# Substitutions in a nanobody against OsmC

The target is osmotically inducible protein OsmC from Pseudonocardiaceae.

Target sequence: MGAISDGRRGRGADPPHPIDEREAVRVPAGLYPCPVGEPNVWSVARLPAPESEAADLSVNGLELSCAVPDDAGSEPAGATPFGLLAASLSSCTAMSVRTFLVRWRIDPGAVTVRVGVHQDTPPMLDRQVTVAAEISPDLREQLAGVVDSTPVTVLLRDAMTIRTVLTTGAG

Starting nanobody, numbered sequentially along the chain: EVQLVESGGGLVQPGRSLTLSCAASGFSISGLFVGWYRQAPGKQRELVASIFRSTAAYADSVKGRFTISRDNAKNSIYLQMNSLRPEDTALYYCAAGDWDKREIYWGQGTQVTVSS

This is the structural model for those sequences.
Amino acid sequence: MGAISDGRRGRGADPPHPIDEREAVRVPAGLYPCPVGEPNVWSVARLPAPESEAADLSVNGLELSCAVPDDAGSEPAGATPFGLLAASLSSCTAMSVRTFLVRWRIDPGAVTVRVGVHQDTPPMLDRQVTVAAEISPDLREQLAGVVDSTPVTVLLRDAMTIRTVLTTGAG
Amino acid sequence: EVQLVESGGGLVQPGRSLTLSCAASGFSISGLFVGWYRQAPGKQRELVASIFRSTAAYADSVKGRFTISRDNAKNSIYLQMNSLRPEDTALYYCAAGDWDKREIYWGQGTQVTVSS
């Protein structure tokens, strides 16, 4: 019965270690936002019966639940398909921002990325990026370039409009 | 194999200029994050200037006096330092790294000493 997800590998990875000034900057393996190259990520969704109100998802062995969108008012909370789309962009953006700033030897503090999906006409994604650390105006401009070039951003921007607001020094 | 080699440091009087050079070998700097850092005795290494894509960024203490540039054909990165001050005395390091890789490469450093 202990088939609960083993995603115990949370944030706060082991090495709160000072960066060695004489060596290449070490970035923990989990800080890279998205793999590039051959597909090595698979997602499987299963609806076991016609009356199922949620899909059973597996993403490389991690189990999740995804709600059927046309009955959202009466179902227990779960991810929606558009919620998972928003999560992919928000997580990729947050990890990219942190990785870039660490390479500049800046502790970003909290990095928060909110993504809203608008199904209006035209459909679009709103993205709000907040970095607690204060950074110089020039570096903020470079960071905006990072946000615009994240792997998930690049995949989505030809299909959807993404509007971005970047705020630094909010902490 | 993979190297960054700085040159151009030295002893100069306040108000004078120096140009630092950084030659890369074993890889191309084209498209990379590139930058100059400095470390004064007893202080942490700090970013002085960088280029990412088409944007240059500078520490407030050097803005208007220092200019970073790169020459992709010569696989080299430069720092023009004008109006030097004693506070600019430090060991200056060149750095370069690929956007989608984990490693940043560092040079061994070149000393700049500004003293009357």
């Amino acid at each position: 019965m202990g088939a609960i997800s083993d995603g115990r590998r949370g944030r706060g990875a082991d090495p709160p270690h000072p960066i060695d000034e004489r060596e290449a900057v070490r970035v923990p393996a989990g800080l890279y936002p998205c793999p590039v190259g051959e597909p090595n990520v698979w997602s499987v969704a299963r609806l076991p019966a016609p009356e199922s109100e949620a899909a059973d998802l597996s993403v490389n062995g991690l189990e999740l639940s995804c709600a059927v969108p046309d009955d959202a008012g009466s179902e227990p909370a779960g991810a929606t398909p558009f919620g998972l789309l928003a999560a992919s962009l928000s997580s990729c953006t947050a990890m990219s921002v942190r990785t870039f700033l660490v390479r500049w030897r800046i502790d970003p503090g909290a990095v928060t990325v909110r993504v809203g999906v608008h199904q209006d006409t035209p459909p679009m994604l709103d993205r709000q990026v907040t970095v607690a650390a204060e950074i110089s105006p020039d570096l903020r401009e470079q960071l905006a370039g990072v946000v615009d070039s994240t792997p998930v951003t690049v995949l989505l921007r030809d299909a959807m409009t993404i509007r971005t607001v970047l705020t630094t020094g909010a902490g | 194999e993979v190297q960054l080699v700085e040159s151009g440091g030295g002893l100069v009087q306040p108000g004078r200029s120096l140009t630092l050079s950084c030659a890369a070998s074993g890889f191309s700097i084209s498209g990379l994050f590139v930058g100059w850092y400095r470390q004064a005795p007893g202080k942490q290494r700090e970013l002085v200037a960088s280029i990412f894509r088409s944007t240059a960024a500078y520490a407030d203490s050097v803005k208007g006096r220092f200019t970073i540039s790169r020459d992709n054909a010569k696989n080299s990165i430069y720092l023009q330092m004008n109006s030097l001050r004693p506070e600019d005395t430090a060991l200056y390091y060149c750095a370069a790294g690929d956007w989608d890789k984990r490693e940043i490469y560092w040079g061994q450093g070149t000393q700049v000493t500004v003293s009357s």

All structures and binding outcomes here are computed predictions, so experiments could show something different.

1. F33R in the binder's CDR1 would impair recognition of the target: true or false? True, predicted recognition is poorer. Neither Phe33 nor Arg33 gives a reliably placed complex, so contacts cannot explain the decline. The starting design remains the incumbent, the best design so far.

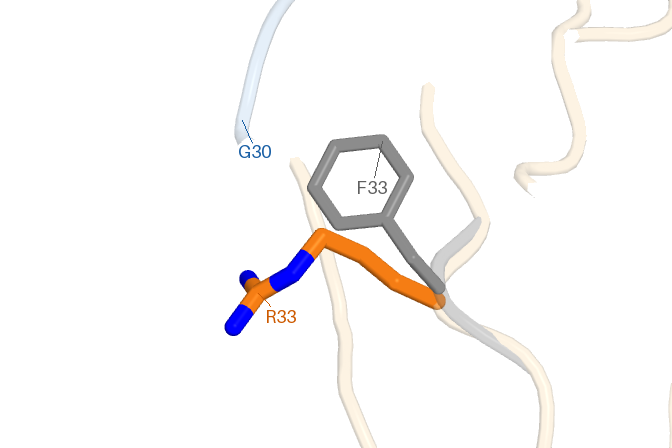
F33R near target Gly30, with the old side chain gray, the new one orange and target residues blue. In every panel, a dashed line is a polar contact in that particular model; the description keeps to bonds found in a majority of the models.

2. What is the effect of Y58R, in CDR2, on binding? About neutral, by prediction. The binder's placement is uncertain with either tyrosine or arginine, leaving no contacts to compare. The incumbent stays.

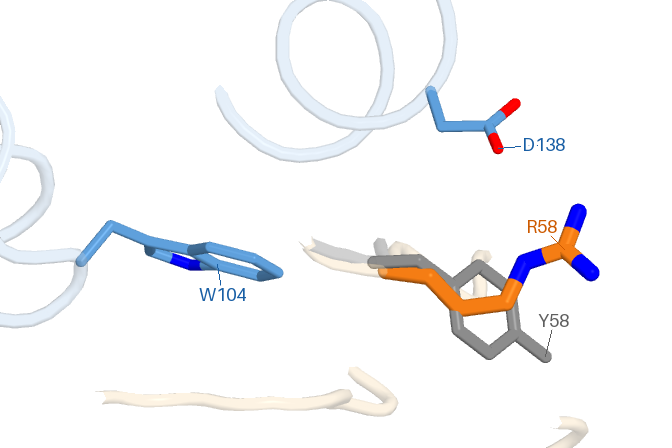
Y58R with target Trp104 and Asp138.

3. What happens to affinity when I51L is introduced into CDR2? Predicted affinity falls. Leucine is similarly hydrophobic but branches farther from the backbone. With no dependable pose for either design, the cause is unclear, and Ile51 stays.

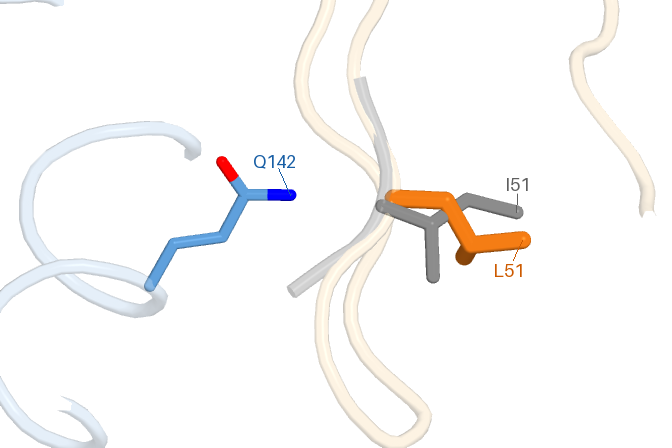
I51L with target Gln142.

4. Which word describes the binding consequence of D100A in CDR3? Improvement, in the prediction. The binder now takes a credible pose, with its Ala100 resting against target Pro151. A small nonpolar side chain probably suits the proline ring better than a charged carboxylate does. This variant becomes the incumbent.

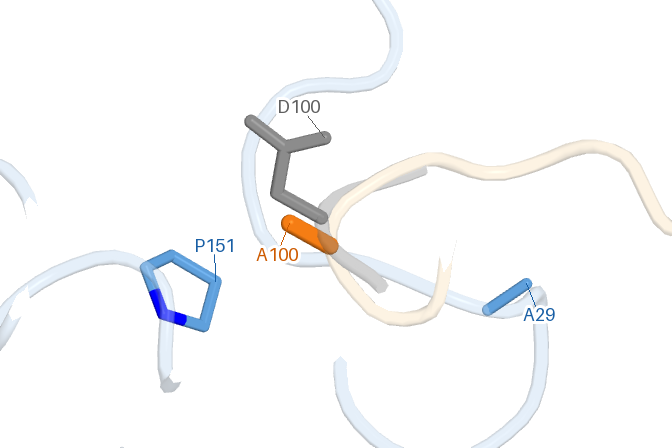
D100A with target Ala29 and Pro151.

5. Would W99G in CDR3 compromise the binder's hold? Yes, the hold is expected to weaken. Binder Trp99 lies against Ser96 and Val146 in the target's helices, whereas the glycine variant has no clear pose. Losing the large ring probably removes packing and loosens the loop. Trp99 is retained.

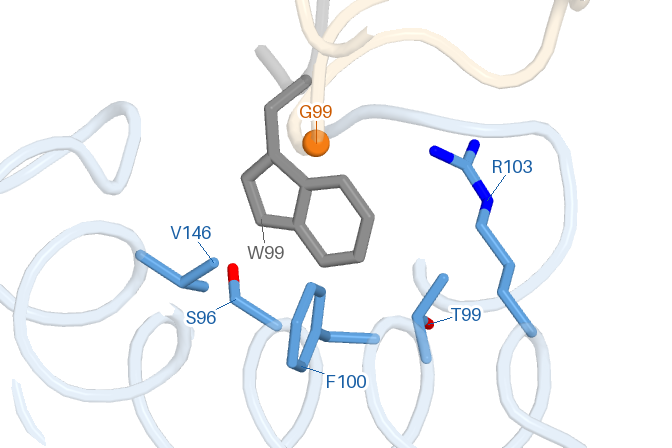
W99G with target Ser96, Thr99, Phe100, Arg103 and Val146.

6. Is it true that F52K in CDR2 would impair recognition? Yes, predicted recognition suffers greatly. Binder Phe52 covers Gln142, Gly145 and Val146 on a target helix, and with lysine the binder cannot be placed reliably. A flat ring plausibly fits the shallow surface over the glycine better than a flexible, charged chain. The incumbent stands.

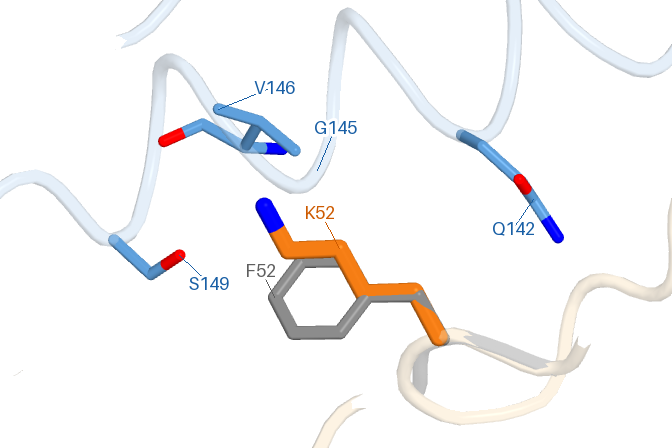
F52K with target Gln142, Gly145, Val146 and Ser149.

7. What effect does F33E in CDR1 have on binding? A strongly positive one, by prediction. Binder Phe33 packs against target Phe100, while Glu33 forms a salt bridge with target Arg103. As the pose shifts, binder Leu47 also meets Arg103, and binder Ala100 trades target Pro151 for Val154 and a backbone-to-backbone hydrogen bond with Ser149. Binder Ser50 leaves target Trp104, and binder Arg53 loses its hydrogen bond to the target's Gly145 backbone. Charge pairing probably drives the gain, which would also fit the decline with arginine at position 33. F33E joins D100A in the incumbent.

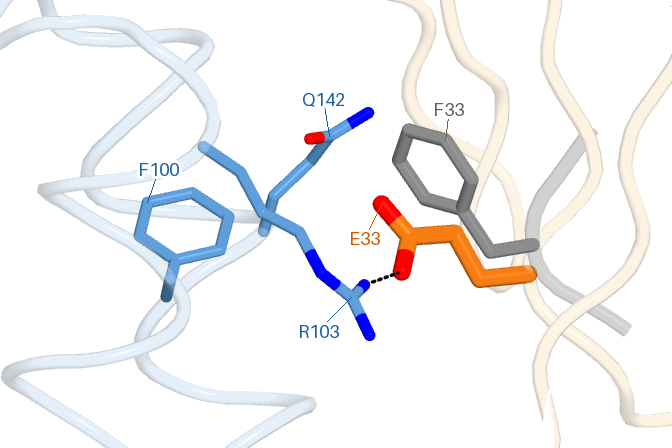
F33E with target Phe100, Arg103 and Gln142.

8. How does affinity respond to F52H in CDR2? Computed affinity falls sharply. The packing of binder Phe52 against target Gln142, Gly145 and Val146 gives way to an uncertain pose. Histidine is aromatic but smaller and more polar, so this result and the lysine result together suggest that hydrophobic surface matters here. Phe52 stays.

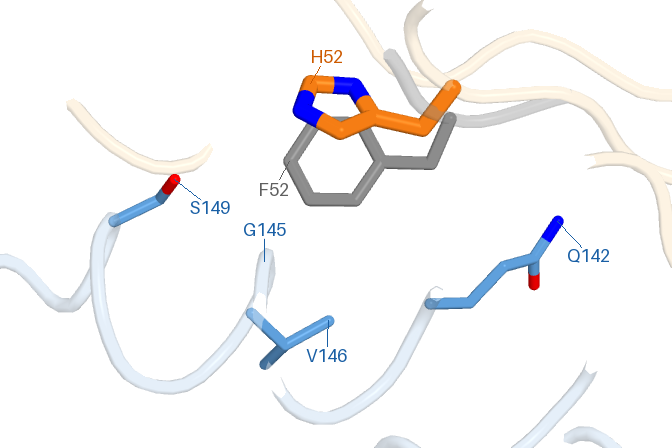
F52H with target Gln142, Gly145, Val146 and Ser149.

9. What does S50L in CDR2 mean for predicted binding? Decline. Binder Ser50 hydrogen-bonds to target Gln142 through both backbone and side chain. Leu50 instead sits against target Arg103 and Trp104 in a different pose. The new packing apparently cannot replace what the small polar residue provides, and Ser50 is kept.

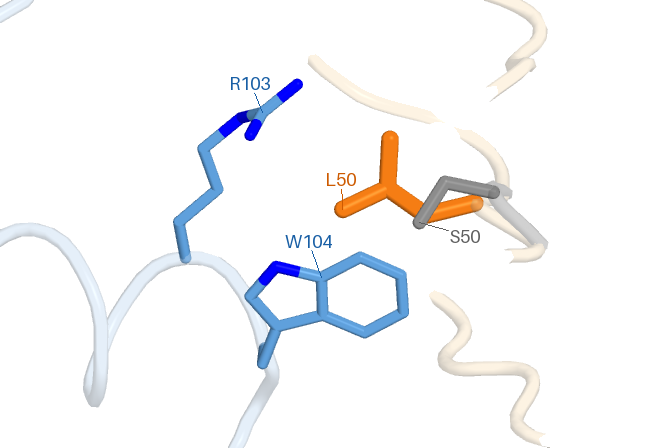
S50L with target Arg103 and Trp104.

10. Is E103P in CDR3 likely to compromise the hold? Yes, the modelled hold weakens. Neither side chain keeps a consistent target contact, but the pose moves. Binder Arg53 and Trp99 lose packing against target Gly145 and Thr99, respectively, and binder Ala100 loses its backbone bond to target Ser149. Proline may act indirectly by constraining the loop. The incumbent is unchanged.

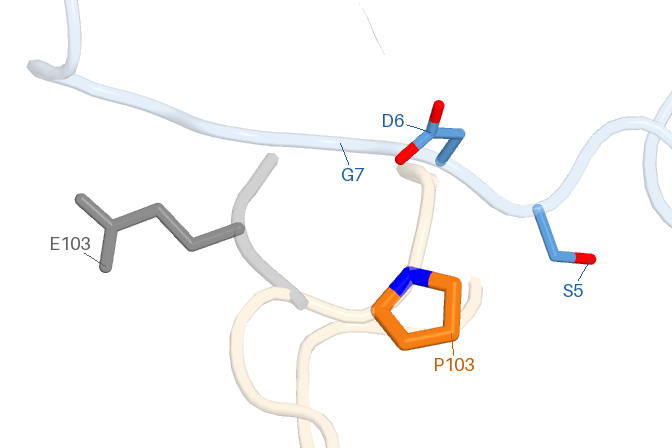
E103P with target Ser5, Asp6 and Gly7.

11. G97V in CDR3 would impair recognition: true or false? False, predicted recognition improves. Binder Gly97 has no lasting contact, and Val97 only grazes target Arg103. The pose adjusts, and the salt bridge from binder Glu46 to target Arg105 is lost. These contacts do not explain the gain, though valine may steady the loop. G97V is carried forward.

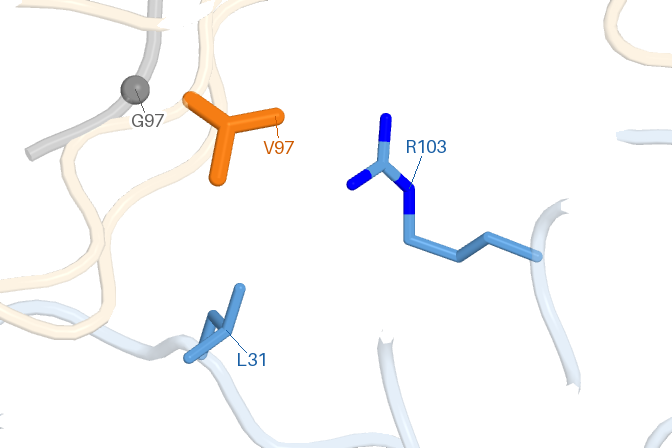
G97V with target Leu31 and Arg103.

12. What is the effect of A59Y, in CDR2, on binding? Essentially neutral, as computed. Alanine and tyrosine both just brush target Trp104, so the ring adds little packing. The pose shifts, and binder Gln44 and Arg45 lose their backbone hydrogen bonds to target Arg105. Ala59 remains.

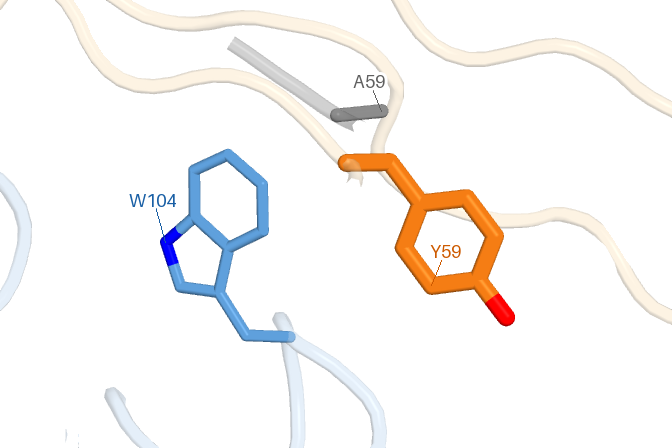
A59Y with target Trp104.

13. What happens to affinity with R53F in CDR2? Predicted affinity drops. Binder Arg53 lies against target Gly145 and forms a salt bridge with Asp148, despite the target's positive Arg157 nearby. In a shifted pose, Phe53 only skims target Gly145 and Ser149. The lost bridge and packing probably outweigh any relief from repulsion, and Arg53 stays.

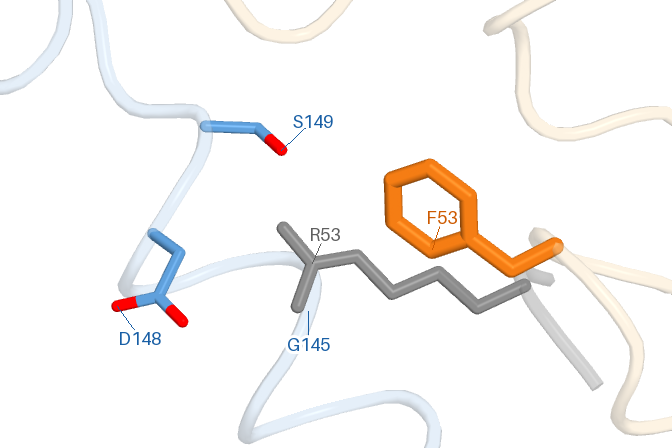
R53F with target Gly145, Asp148 and Ser149.

14. What binding consequence follows from V97Y in CDR3? Practically none is predicted. With some movement of the pose, binder Tyr97 packs against target Arg103, which valine scarcely reaches. Fuller contact here apparently brings no net benefit, and the incumbent keeps Val97.

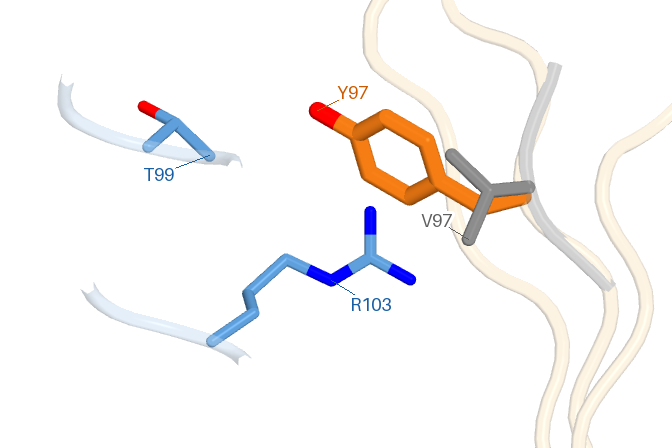
V97Y with target Thr99 and Arg103.

15. Would R102G in CDR3 compromise the hold? Probably not, as the modelled hold stays about the same. Binder Arg102 rests on target Pro151, while Gly102 makes only glancing contact in a shifted pose. That packing seems to contribute little. The incumbent stands.

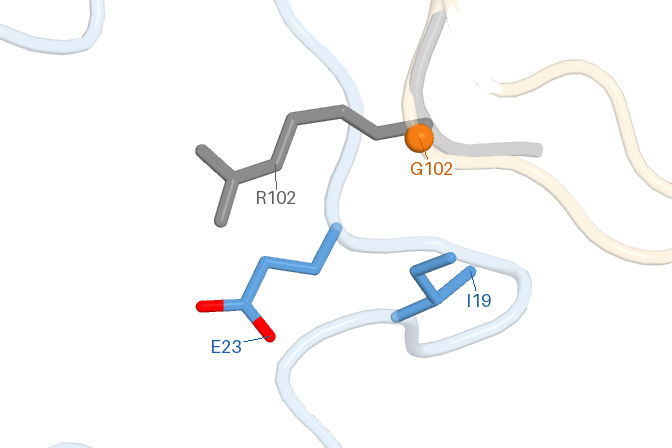
R102G with target Ile19 and Glu23.

16. Is it true that R53H in CDR2 would impair recognition? Yes, predicted recognition is far poorer. Binder Arg53 packs against target Gly145 and pairs with Asp148, whereas His53 holds no steady contact. The pose shifts, and binder Gln44 loses its backbone bond to target Arg105. Like phenylalanine, histidine probably lacks the reach and charge needed for Asp148. Arg53 is retained.

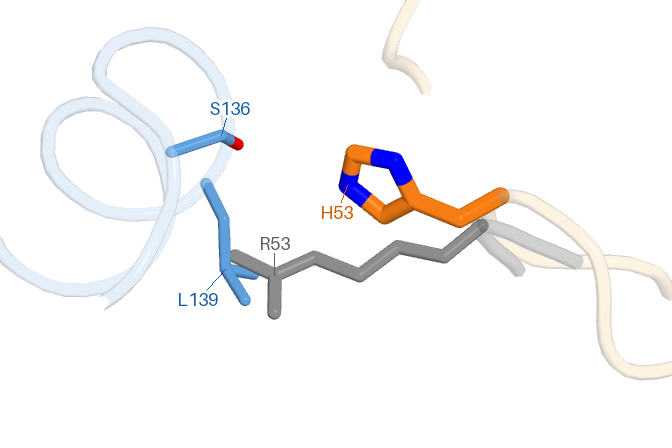
R53H with target Ser136 and Leu139.

The best design overall is F33E/G97V/D100A. Its predicted binding is far better than that of the starting design, and its interface is modelled with moderate confidence.

Final sequence: EVQLVESGGGLVQPGRSLTLSCAASGFSISGLEVGWYRQAPGKQRELVASIFRSTAAYADSVKGRFTISRDNAKNSIYLQMNSLRPEDTALYYCAAVDWAKREIYWGQGTQVTVSS

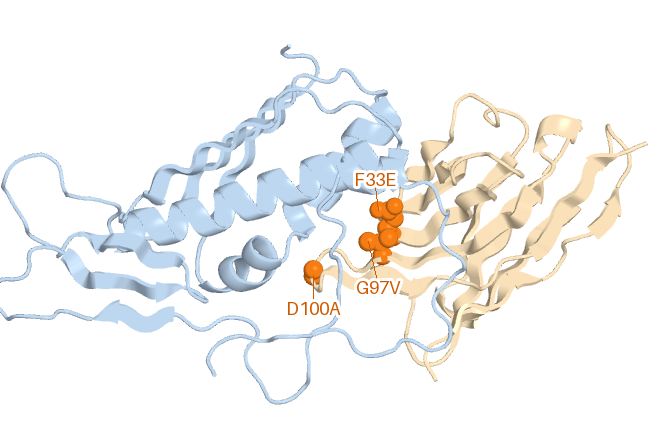
The final complex, with the target pale blue, the binder pale orange and the F33E/G97V/D100A side chains as orange spheres.

The predictions favor a binder that pairs with the charges on the target's helices and lays hydrophobic rings against them. Binder position 33 suits an acidic side chain facing target Arg103, and position 53 a long, positive one reaching target Asp148. Binder Phe52 covers target Gln142, Gly145 and Val146, while binder Trp99 spans target Ser96, Thr99, Phe100, Arg103, Val146 and Ser149.

Around these, the predictions favor a small hydrogen-bonding residue at binder position 50, alanine over aspartate at 100, and valine or tyrosine over glycine at 97. Further modelled hydrogen bonds, untested by substitution, link binder Tyr37 to target Arg103, binder Thr55 to target Glu141 and Gln142, and the backbone of binder Gln44 and Arg45 to target Arg105.

The binder changes predicted to weaken binding, and so best avoided, are arginine at 33, leucine at 50 or 51, lysine or histidine at 52, phenylalanine or histidine at 53, glycine at 99 and proline at 103.